# Design review: a minibinder for a Salmonella outer membrane beta-barrel protein

The starting design is a 70-residue minibinder whose three helices lie against the strands of an outer membrane beta-barrel protein from Salmonella enterica. All structures and binding outcomes here are computed predictions, not laboratory measurements.

Target sequence: MMMKKTTLATILLFCLSAGTTYAEQHSISVGYATGALYVNGDKSSDGHPDGMNFKYRYEINDTWGIVGAFTFSGDTIGDLVKTDWGYTSYQVGPSWRINDYVSLYYLLGVARADSDISTMSEKYSYKKNSLASSIGVQINPWPNMVLDVGYEYARFHDYPQSGNNIESLLFNMGLGYRF

Starting design: MSKKQKKKQFKFMAELLKELAKPAKDNPEAQKILKAMAEVFEEFADDDDDDDGDFFKEFIKFVKAILKAL

This is the structural model for those sequences.
């Protein structure tokens, strides 16, 4: 099941409003994501998926926070038989501030794969939802700047067809603003 | 990801950032930066008429724009 974009935006707006009411710290970051696809355990030699991600963090207190994340990535492979891989994910989870500079996070959520395979005469579309997970760190070199580094993983079982598995592993780096 | 799909994602990012700027009305510096971020993604959505298969160039443009605003 994939959460609609409007629903995610609404959840993020509620969190921002609550933080404003309680004067808690907010962070927003945008990142570049790049990685690999594994087809039945083998790294795809032709695919180098890349994309971007967005994270919102709300620090409840000096130690704990909550992070919401949205990632999209894709790849297009082939010429006459064209495969168009699309990936989106929505995740949420806790963050732990270790000191003034470093915080860790662990996220869980849903990812959606959307593969379109085109020939000269036919088009096929394969869609599936799966569990997504991420781990990473956010660094504040000073109070208002955010650096974000993380990994995101999702496995699509029996996809695109029964007996196949596709795994998406993404590394992300991002820059953001804390206020 | 197709050009149409890229444009859709950039528009979503811009809209999300605009919505987050509205509740930050009591923090003018934050509003300024959030609106600048949203404008960057609006430009990505509008300028993506060429077939560009990756997002690294867009990310570098984002980084440059935000560092100037900070």
């Amino acid at each position: 099941m994939m959460m609609k974009k409007t629903t995610l935006a609404t959840i993020l707006l509620f969190c921002l409003s609550a933080g404003t009411t309680y004067a808690e710290q907010h962070s927003i970051s945008v990142g570049y994501a790049t990685g690999a696809l594994y087809v039945n355990g083998d790294k795809s030699s032709d695919g180098h998926p890349d994309g971007m991600n967005f994270k919102y963090r709300y620090e409840i207190n000096d130690t704990w926070g909550i992070v919401g994340a949205f990632t999209f990535s894709g790849d297009t492979i082939g010429d006459l038989v064209k495969t168009d891989w699309g990936y989106t994910s929505y995740q949420v989870g806790p963050s732990w501030r270790i000191n003034d500079y470093v915080s860790l996070y662990y996220l869980l959520g849903v990812a959606r794969a959307d593969s379109d395979i085109s020939t000269m005469s036919e088009k096929y579309s394969y869609k599936k939802n799966s569990l997504a997970s991420s781990i990473g760190v956010q660094i504040n070199p000073w109070p208002n700047m955010v650096l974000d580094v993380g990994y995101e993983y999702a496995r699509f079982h029996d996809y695109p067809q029964s007996g196949n598995n596709i795994e998406s592993l993404l590394f992300n780096m991002g820059l953001g603003y804390r206020f | 990801m197709s050009k149409k799909q890229k444009k859709k994602q950039f528009k979503f990012m811009a809209e999300l950032l605009k919505e987050l700027a509205k509740p930050a009305k009591d923090n003018p510096e934050a509003q300024k930066i959030l609106k600048a971020m949203a404008e960057v993604f609006e430009e990505f959505a509008d300028d993506d008429d060429d077939d560009d298969g990756d997002f690294f160039k867009e990310f570098i443009k984002f980084v440059k724009a935000i560092l100037k605003a900070l």

Binder helix 1 covers an aromatic patch formed by target Phe54, Phe70 and Phe72. Helix 2 reaches target Ile28, Tyr177 and Phe179, while helix 3 runs from target Asp50 and Tyr32 toward Leu175. The interface is mostly hydrophobic, with hydrogen bonds from the backbone of binder Met1 to target Asp84 and from that of binder Phe55 to target Asp50.

## L16M+E19D

Scoring L16M+E19D suggests essentially unchanged binding to the target. In helix 1, binder Leu16 rests against target Leu12 and Phe54, and the more flexible methionine keeps only Phe54. Binder Glu19 has no lasting partner, and aspartate merely grazes target Ala9 and Leu13. Both mutations preserve the side chain's general chemistry, which may explain the tolerance. The starting sequence remains the working design.

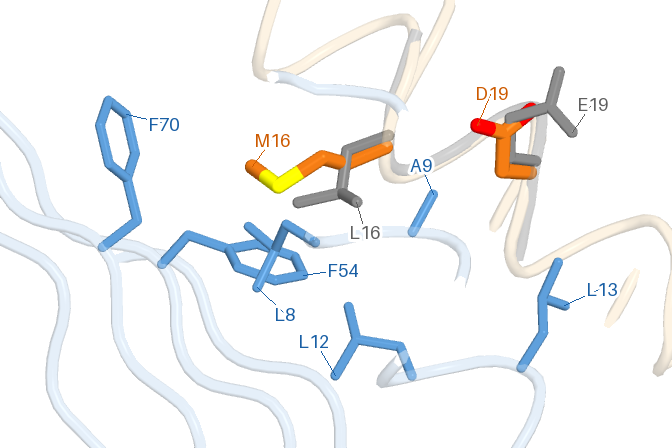
L16M+E19D near target Ala9, Leu12, Leu13 and Phe54, with old side chains in gray, new ones in orange and target residues in blue. Dashes in these pictures mark polar contacts in a single prediction; the text counts only contacts that most of the models share.

## M1Y+E19D

The sequence containing M1Y+E19D is predicted to bind far more loosely than the working design. Binder Met1 normally lies against target Phe72 and Ser73, but this variant cannot be placed reliably on the target. Since E19D is tolerated alongside L16M, suspicion falls on the bulky, rigid tyrosine at the N-terminus, although it is not tested alone.

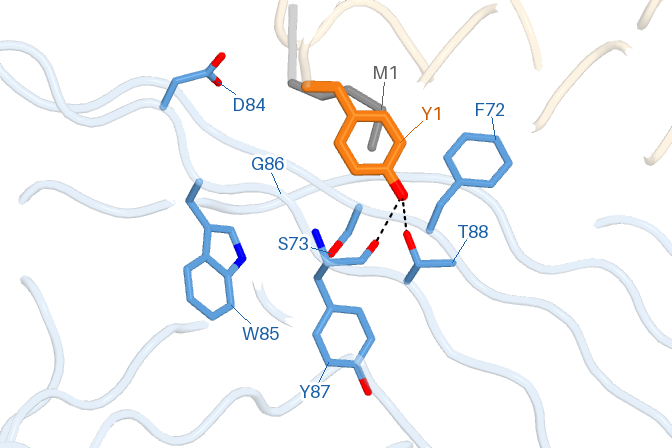
M1Y with target Phe72, Ser73, Asp84 and Trp85.

## F55M

Per the model, F55M probably impairs recognition of the target severely. Binder Phe55, at the start of helix 3, sits among target Tyr32, Asp50, Gly51, Met52 and Phe72. Methionine keeps these neighbors and the backbone hydrogen bond, and binder Met1 gains target Gly74, so the contacts do not explain the loss. A flat ring may fill the space over target Gly51 better than a flexible chain.

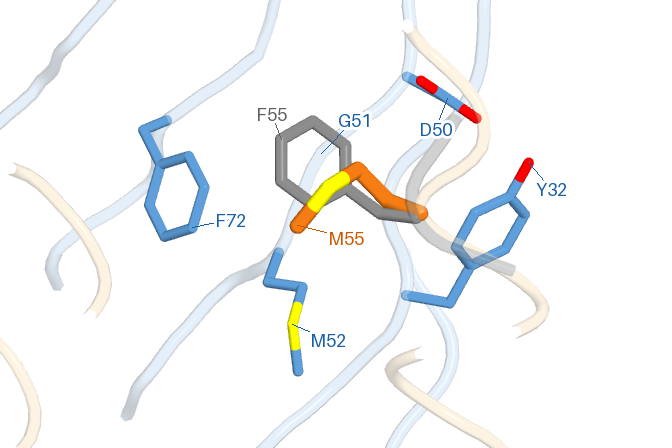
F55M among target Tyr32, Asp50, Gly51, Met52 and Phe72.

## E19Q

Scoring E19Q suggests about the same binding as the working design. Glutamine removes the charge at binder position 19 and only brushes target Leu13, where glutamate has no stable contact. The position appears too peripheral for its charge to matter much, and the mutation is not kept.

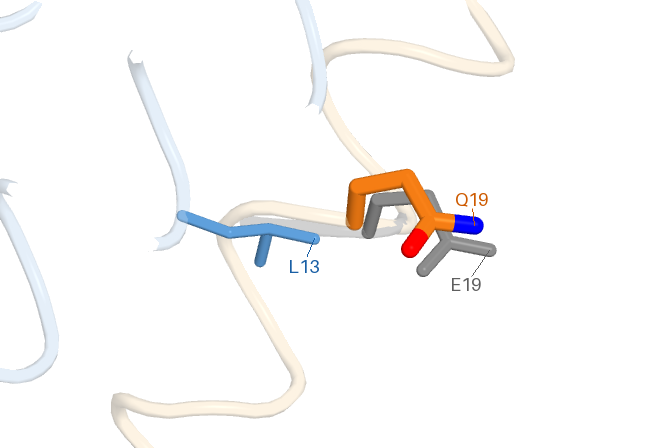
E19Q beside target Leu13.

## D54R

The sequence containing D54R is predicted to bind with roughly unchanged tightness. Binder Asp54, in the loop before helix 3, lies near the like charge of target Asp50. Arginine forms salt bridges with target Asp50 and Asp75 and a hydrogen bond to the backbone of target His48, while binder Met1 loses its bond to target Asp84. That loss, or the cost of ordering and desolvating arginine, may offset the better charge match. The working design keeps Asp54.

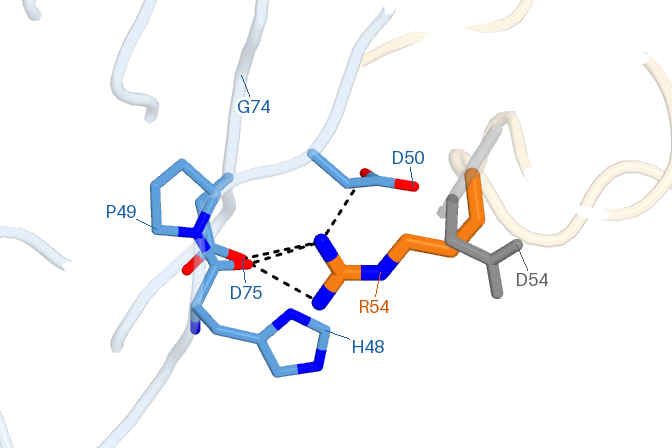
D54R with target His48, Asp50 and Asp75.

## D54Y

Per the model, D54Y probably weakens recognition by a large margin. Tyrosine also removes the like-charge pairing, but it finds no lasting partner, and neighboring binder Phe55 loses its backbone hydrogen bond to target Asp50. Aspartate and arginine both preserve that bond, which suggests that local backbone geometry matters more here than the sign of the charge.

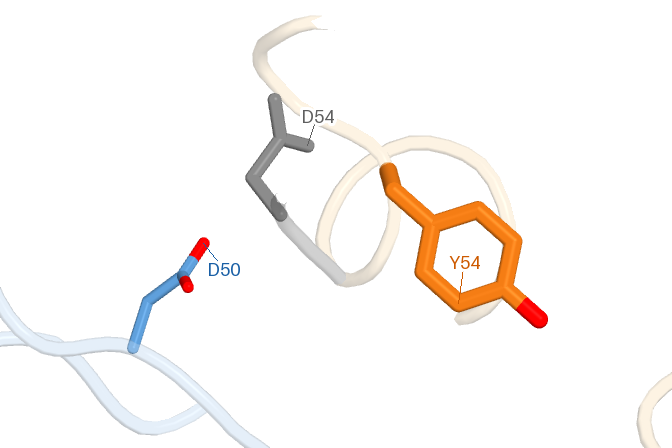
D54Y beside target Asp50.

## L34M+F55W

Scoring L34M+F55W suggests much poorer binding. In the working design, binder Leu34 in helix 2 meets target Ile28 and Phe179, and binder Phe55 lies between target Tyr32 and Phe72. The variant yields no trustworthy binding geometry. Tryptophan may be too large for the Phe55 site, but its effect cannot be separated from that of L34M.

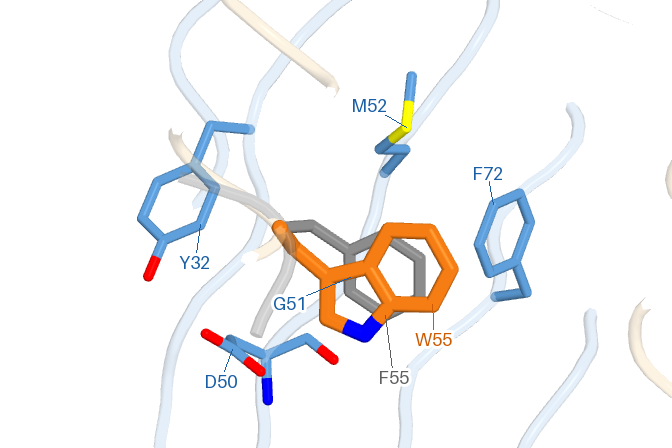
F55W with target Tyr32, Asp50, Gly51, Met52 and Phe72.

## M13V+D26N

The sequence containing M13V+D26N is predicted to bind more tightly and becomes the working design. In helix 1, binder Met13 touches target Val30, Phe54 and Phe70, and the shorter valine retains the two phenylalanines. Binder loop position 26 has no stable target contact as either aspartate or asparagine, but nearby binder Ala30 gains target Tyr177.

A compact side chain may seat helix 1 more easily, or removing a charge may let the loop and helix 2 settle differently. No variant separates the mutations, so the credit belongs to the pair.

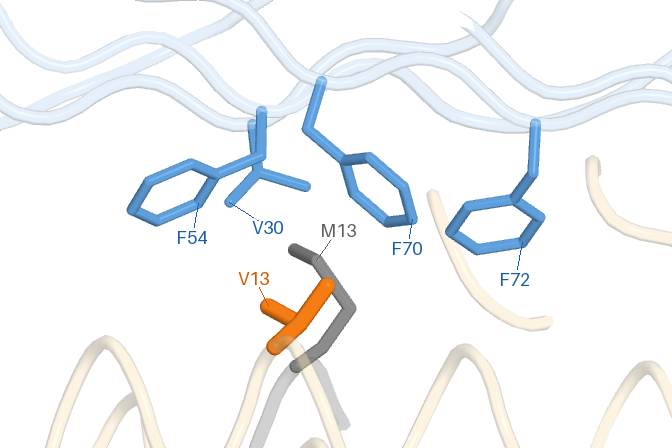
M13V with target Val30, Phe54, Phe70 and Phe72.

## I66F

Per the model, I66F probably enhances recognition of the target, and it joins M13V+D26N in the working design. Binder Ile66 in helix 3 reaches only target Leu175, whereas phenylalanine also covers Met145, Gly176 and Tyr177. A glycine in a strand leaves a hollow between larger side chains, and a flat ring plausibly suits that hollow. The gain comes despite lost contacts between binder Val13 and target Phe54, binder Leu17 and target Ile28, and binder Leu67 and target Leu175.

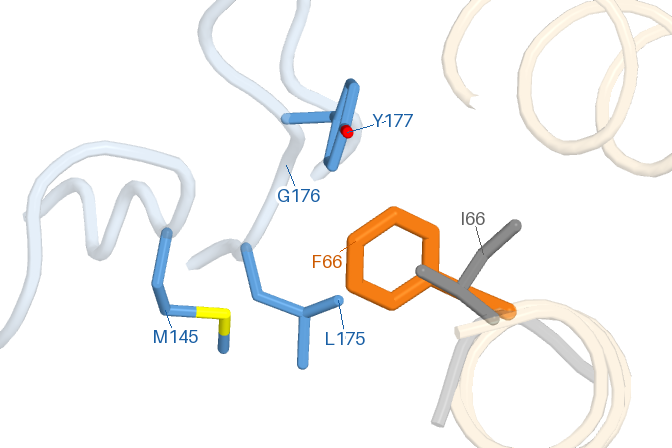
I66F with target Met145, Leu175, Gly176 and Tyr177.

## N27S+F59Y

Scoring N27S+F59Y suggests binding on a par with the new working design, and neither mutation is kept. Serine gives up the faint contact of binder loop residue Asn27 with target Phe179. In helix 3, binder Phe59 lies over target Gly31, Tyr32, Met52 and Gly174. Tyrosine exchanges Gly174 for target Val30 and hydrogen-bonds to its backbone, while binder Phe55 loses target Tyr32. These gains and losses may cancel.

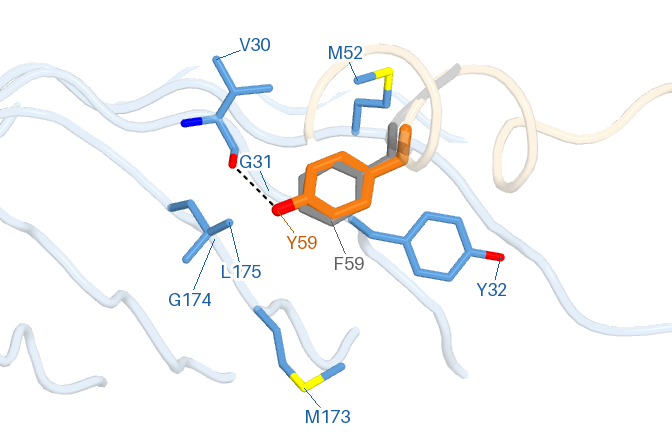
F59Y with target Val30, Gly31, Tyr32, Met52 and Gly174.

## V13H+K25D

The sequence containing V13H+K25D is expected to bind far more loosely. Binder Val13 rests on target Phe70 in the working design, while binder Lys25 in the loop has no regular partner. The variant's placement is too uncertain to assign new contacts. A polar histidine may suit the hydrophobic patch poorly, though the charge reversal in the loop could also contribute.

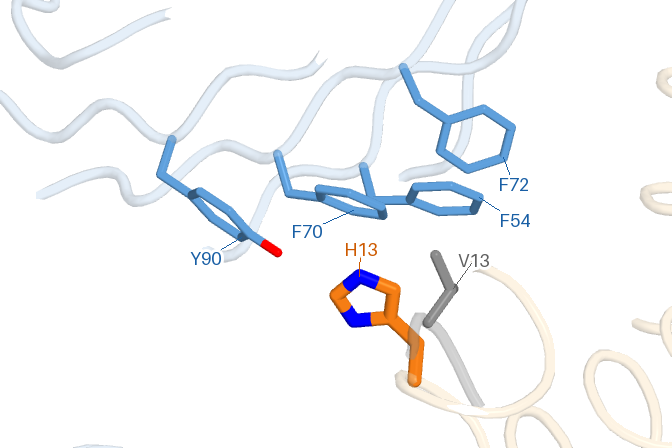
V13H with target Phe54, Phe70, Phe72 and Tyr90.

## K18R+F59Y

Per the model, K18R+F59Y probably leaves recognition intact, and the working design stands. Binder position 18 in helix 1 stays positive and does not engage the target with either residue. Binder Tyr59 here hydrogen-bonds to the backbones of both target Val30 and Leu175, but again gives up target Gly174, and binder Phe55 again loses target Tyr32. Strand backbones are usually already hydrogen-bonded, so a hydroxyl may add little.

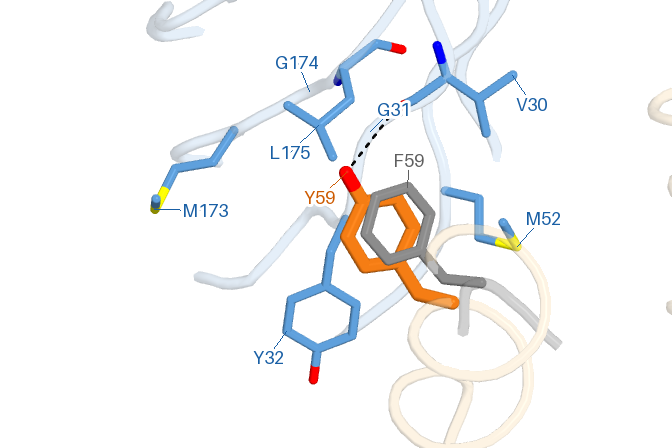
F59Y with target Val30, Tyr32, Gly174 and Leu175.

## Q9I

Scoring Q9I suggests poorer binding. Binder Gln9 in helix 1 leans on target Phe72, and isoleucine adds target Phe70. Binder Phe10 gains target Met52, and target Phe54 picks up binder Val13 and Phe41 while losing binder Leu16 and Leu17. The backbone hydrogen bond between binder Met1 and target Trp85 also disappears. The branched side chain may shift helix 1, costing more along its length than it gains locally.

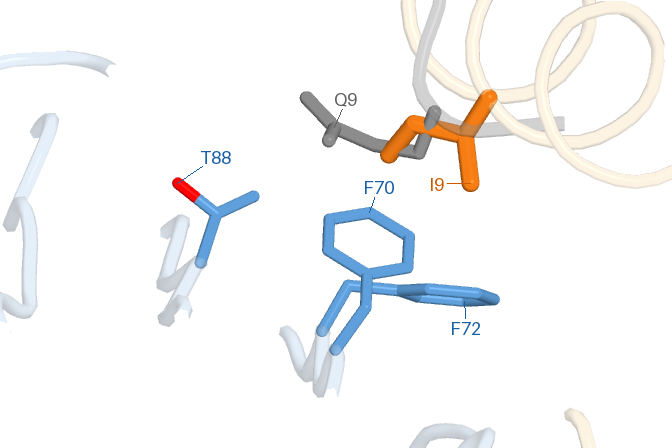
Q9I with target Phe70, Phe72 and Thr88.

## F56Y+F62A

The sequence containing F56Y+F62A is predicted to bind more loosely. Both positions are in helix 3. Binder Tyr56 keeps the original contact with target Tyr32, but binder Ala62 scarcely reaches target Val30, which phenylalanine covers. Binder Phe59 trades target Gly174 for Val30, binder Leu20 loses target Ile28, and binder Phe55 loses target Tyr32, although binder Gln5 gains a hydrogen bond to target Asp114. A gap left by the missing ring is a plausible cause, but neither mutation is isolated.

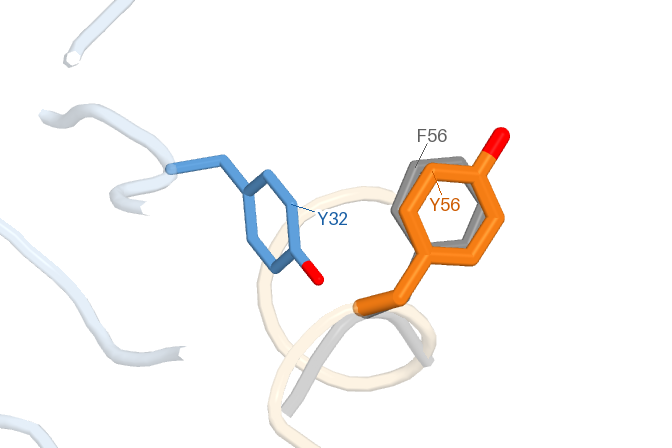
F56Y beside target Tyr32.

## F59Y

Per the model, F59Y alone probably leaves recognition about where it is, so the working design keeps Phe59. Tyrosine again bonds to the backbone of target Val30 and leaves target Gly174, while binder Phe55 parts from target Tyr32. This ties the apparently even exchange to F59Y itself and suggests that N27S and K18R do little.

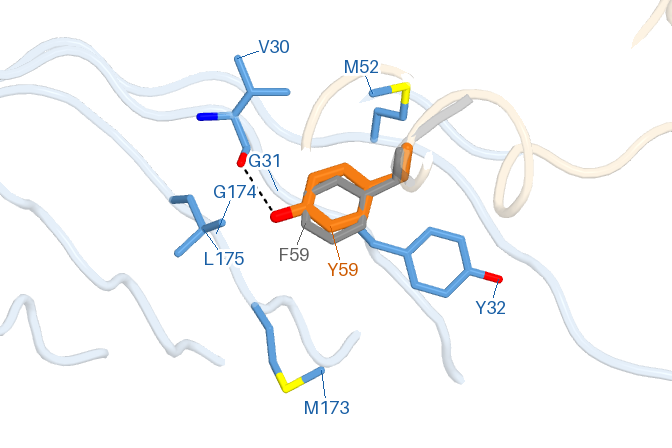
F59Y among target Val30, Gly31, Tyr32 and Gly174.

## F56R+F59Y

Scoring F56R+F59Y suggests essentially unchanged binding, and the pair is not carried forward. Binder Tyr59 makes the same exchange of contacts as it does alone. Binder Arg56 lies against target Tyr32, as phenylalanine does. Arginine's long chain and flat charged group can both rest on an aromatic ring, which may be why position 56 tolerates it.

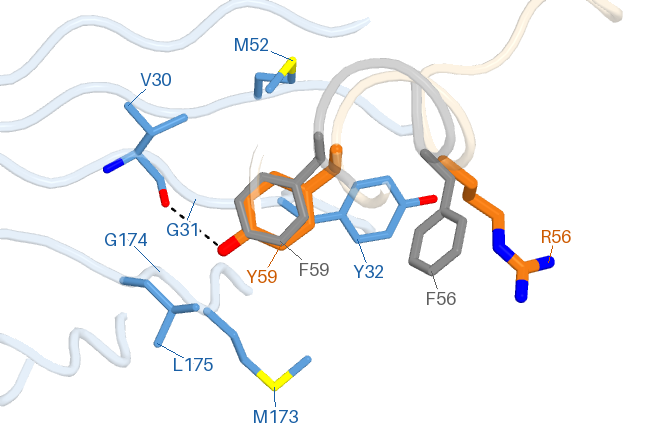
F56R+F59Y with target Val30, Gly31, Tyr32 and Met52.

## The final design: M13V+D26N+I66F

The best design overall carries M13V+D26N+I66F. It is predicted to bind better than the starting design, and its interface is modelled with confidence.

Final sequence: MSKKQKKKQFKFVAELLKELAKPAKNNPEAQKILKAMAEVFEEFADDDDDDDGDFFKEFIKFVKAFLKAL

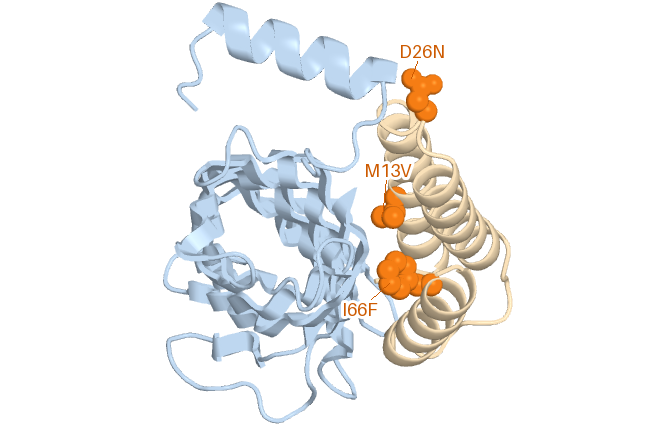
The final complex, with the target in pale blue, the binder in pale orange and the side chains of M13V+D26N+I66F as orange spheres.

## What this target wants from a binder

The predictions favor a broad hydrophobic face with aromatic rings over the target's strand glycines: binder Phe55 over Gly51, Phe59 over Gly31 and Gly174, and Phe66 over Gly176. Phenylalanine is preferred at binder positions 55 and 66, tyrosine serves equally at 59, and a large side chain at 62 is probably worth keeping against target Val30. In helix 1, they favor glutamine over isoleucine at 9 and nonpolar side chains at 13 and 16, with the gain from Val13 seen only alongside Asn26. Binder positions 18, 19, 27 and 56 appear more forgiving, and 54 accepts aspartate or arginine.

The predictions argue against methionine at binder position 55 and tyrosine at 54. Less directly, through paired mutations, they also disfavor tyrosine at 1, histidine at 13, tryptophan at 55 and alanine at 62. Added salt bridges and hydrogen bonds bring no computed gain in these variants, so the fit of nonpolar side chains to the barrel surface looks like the better priority.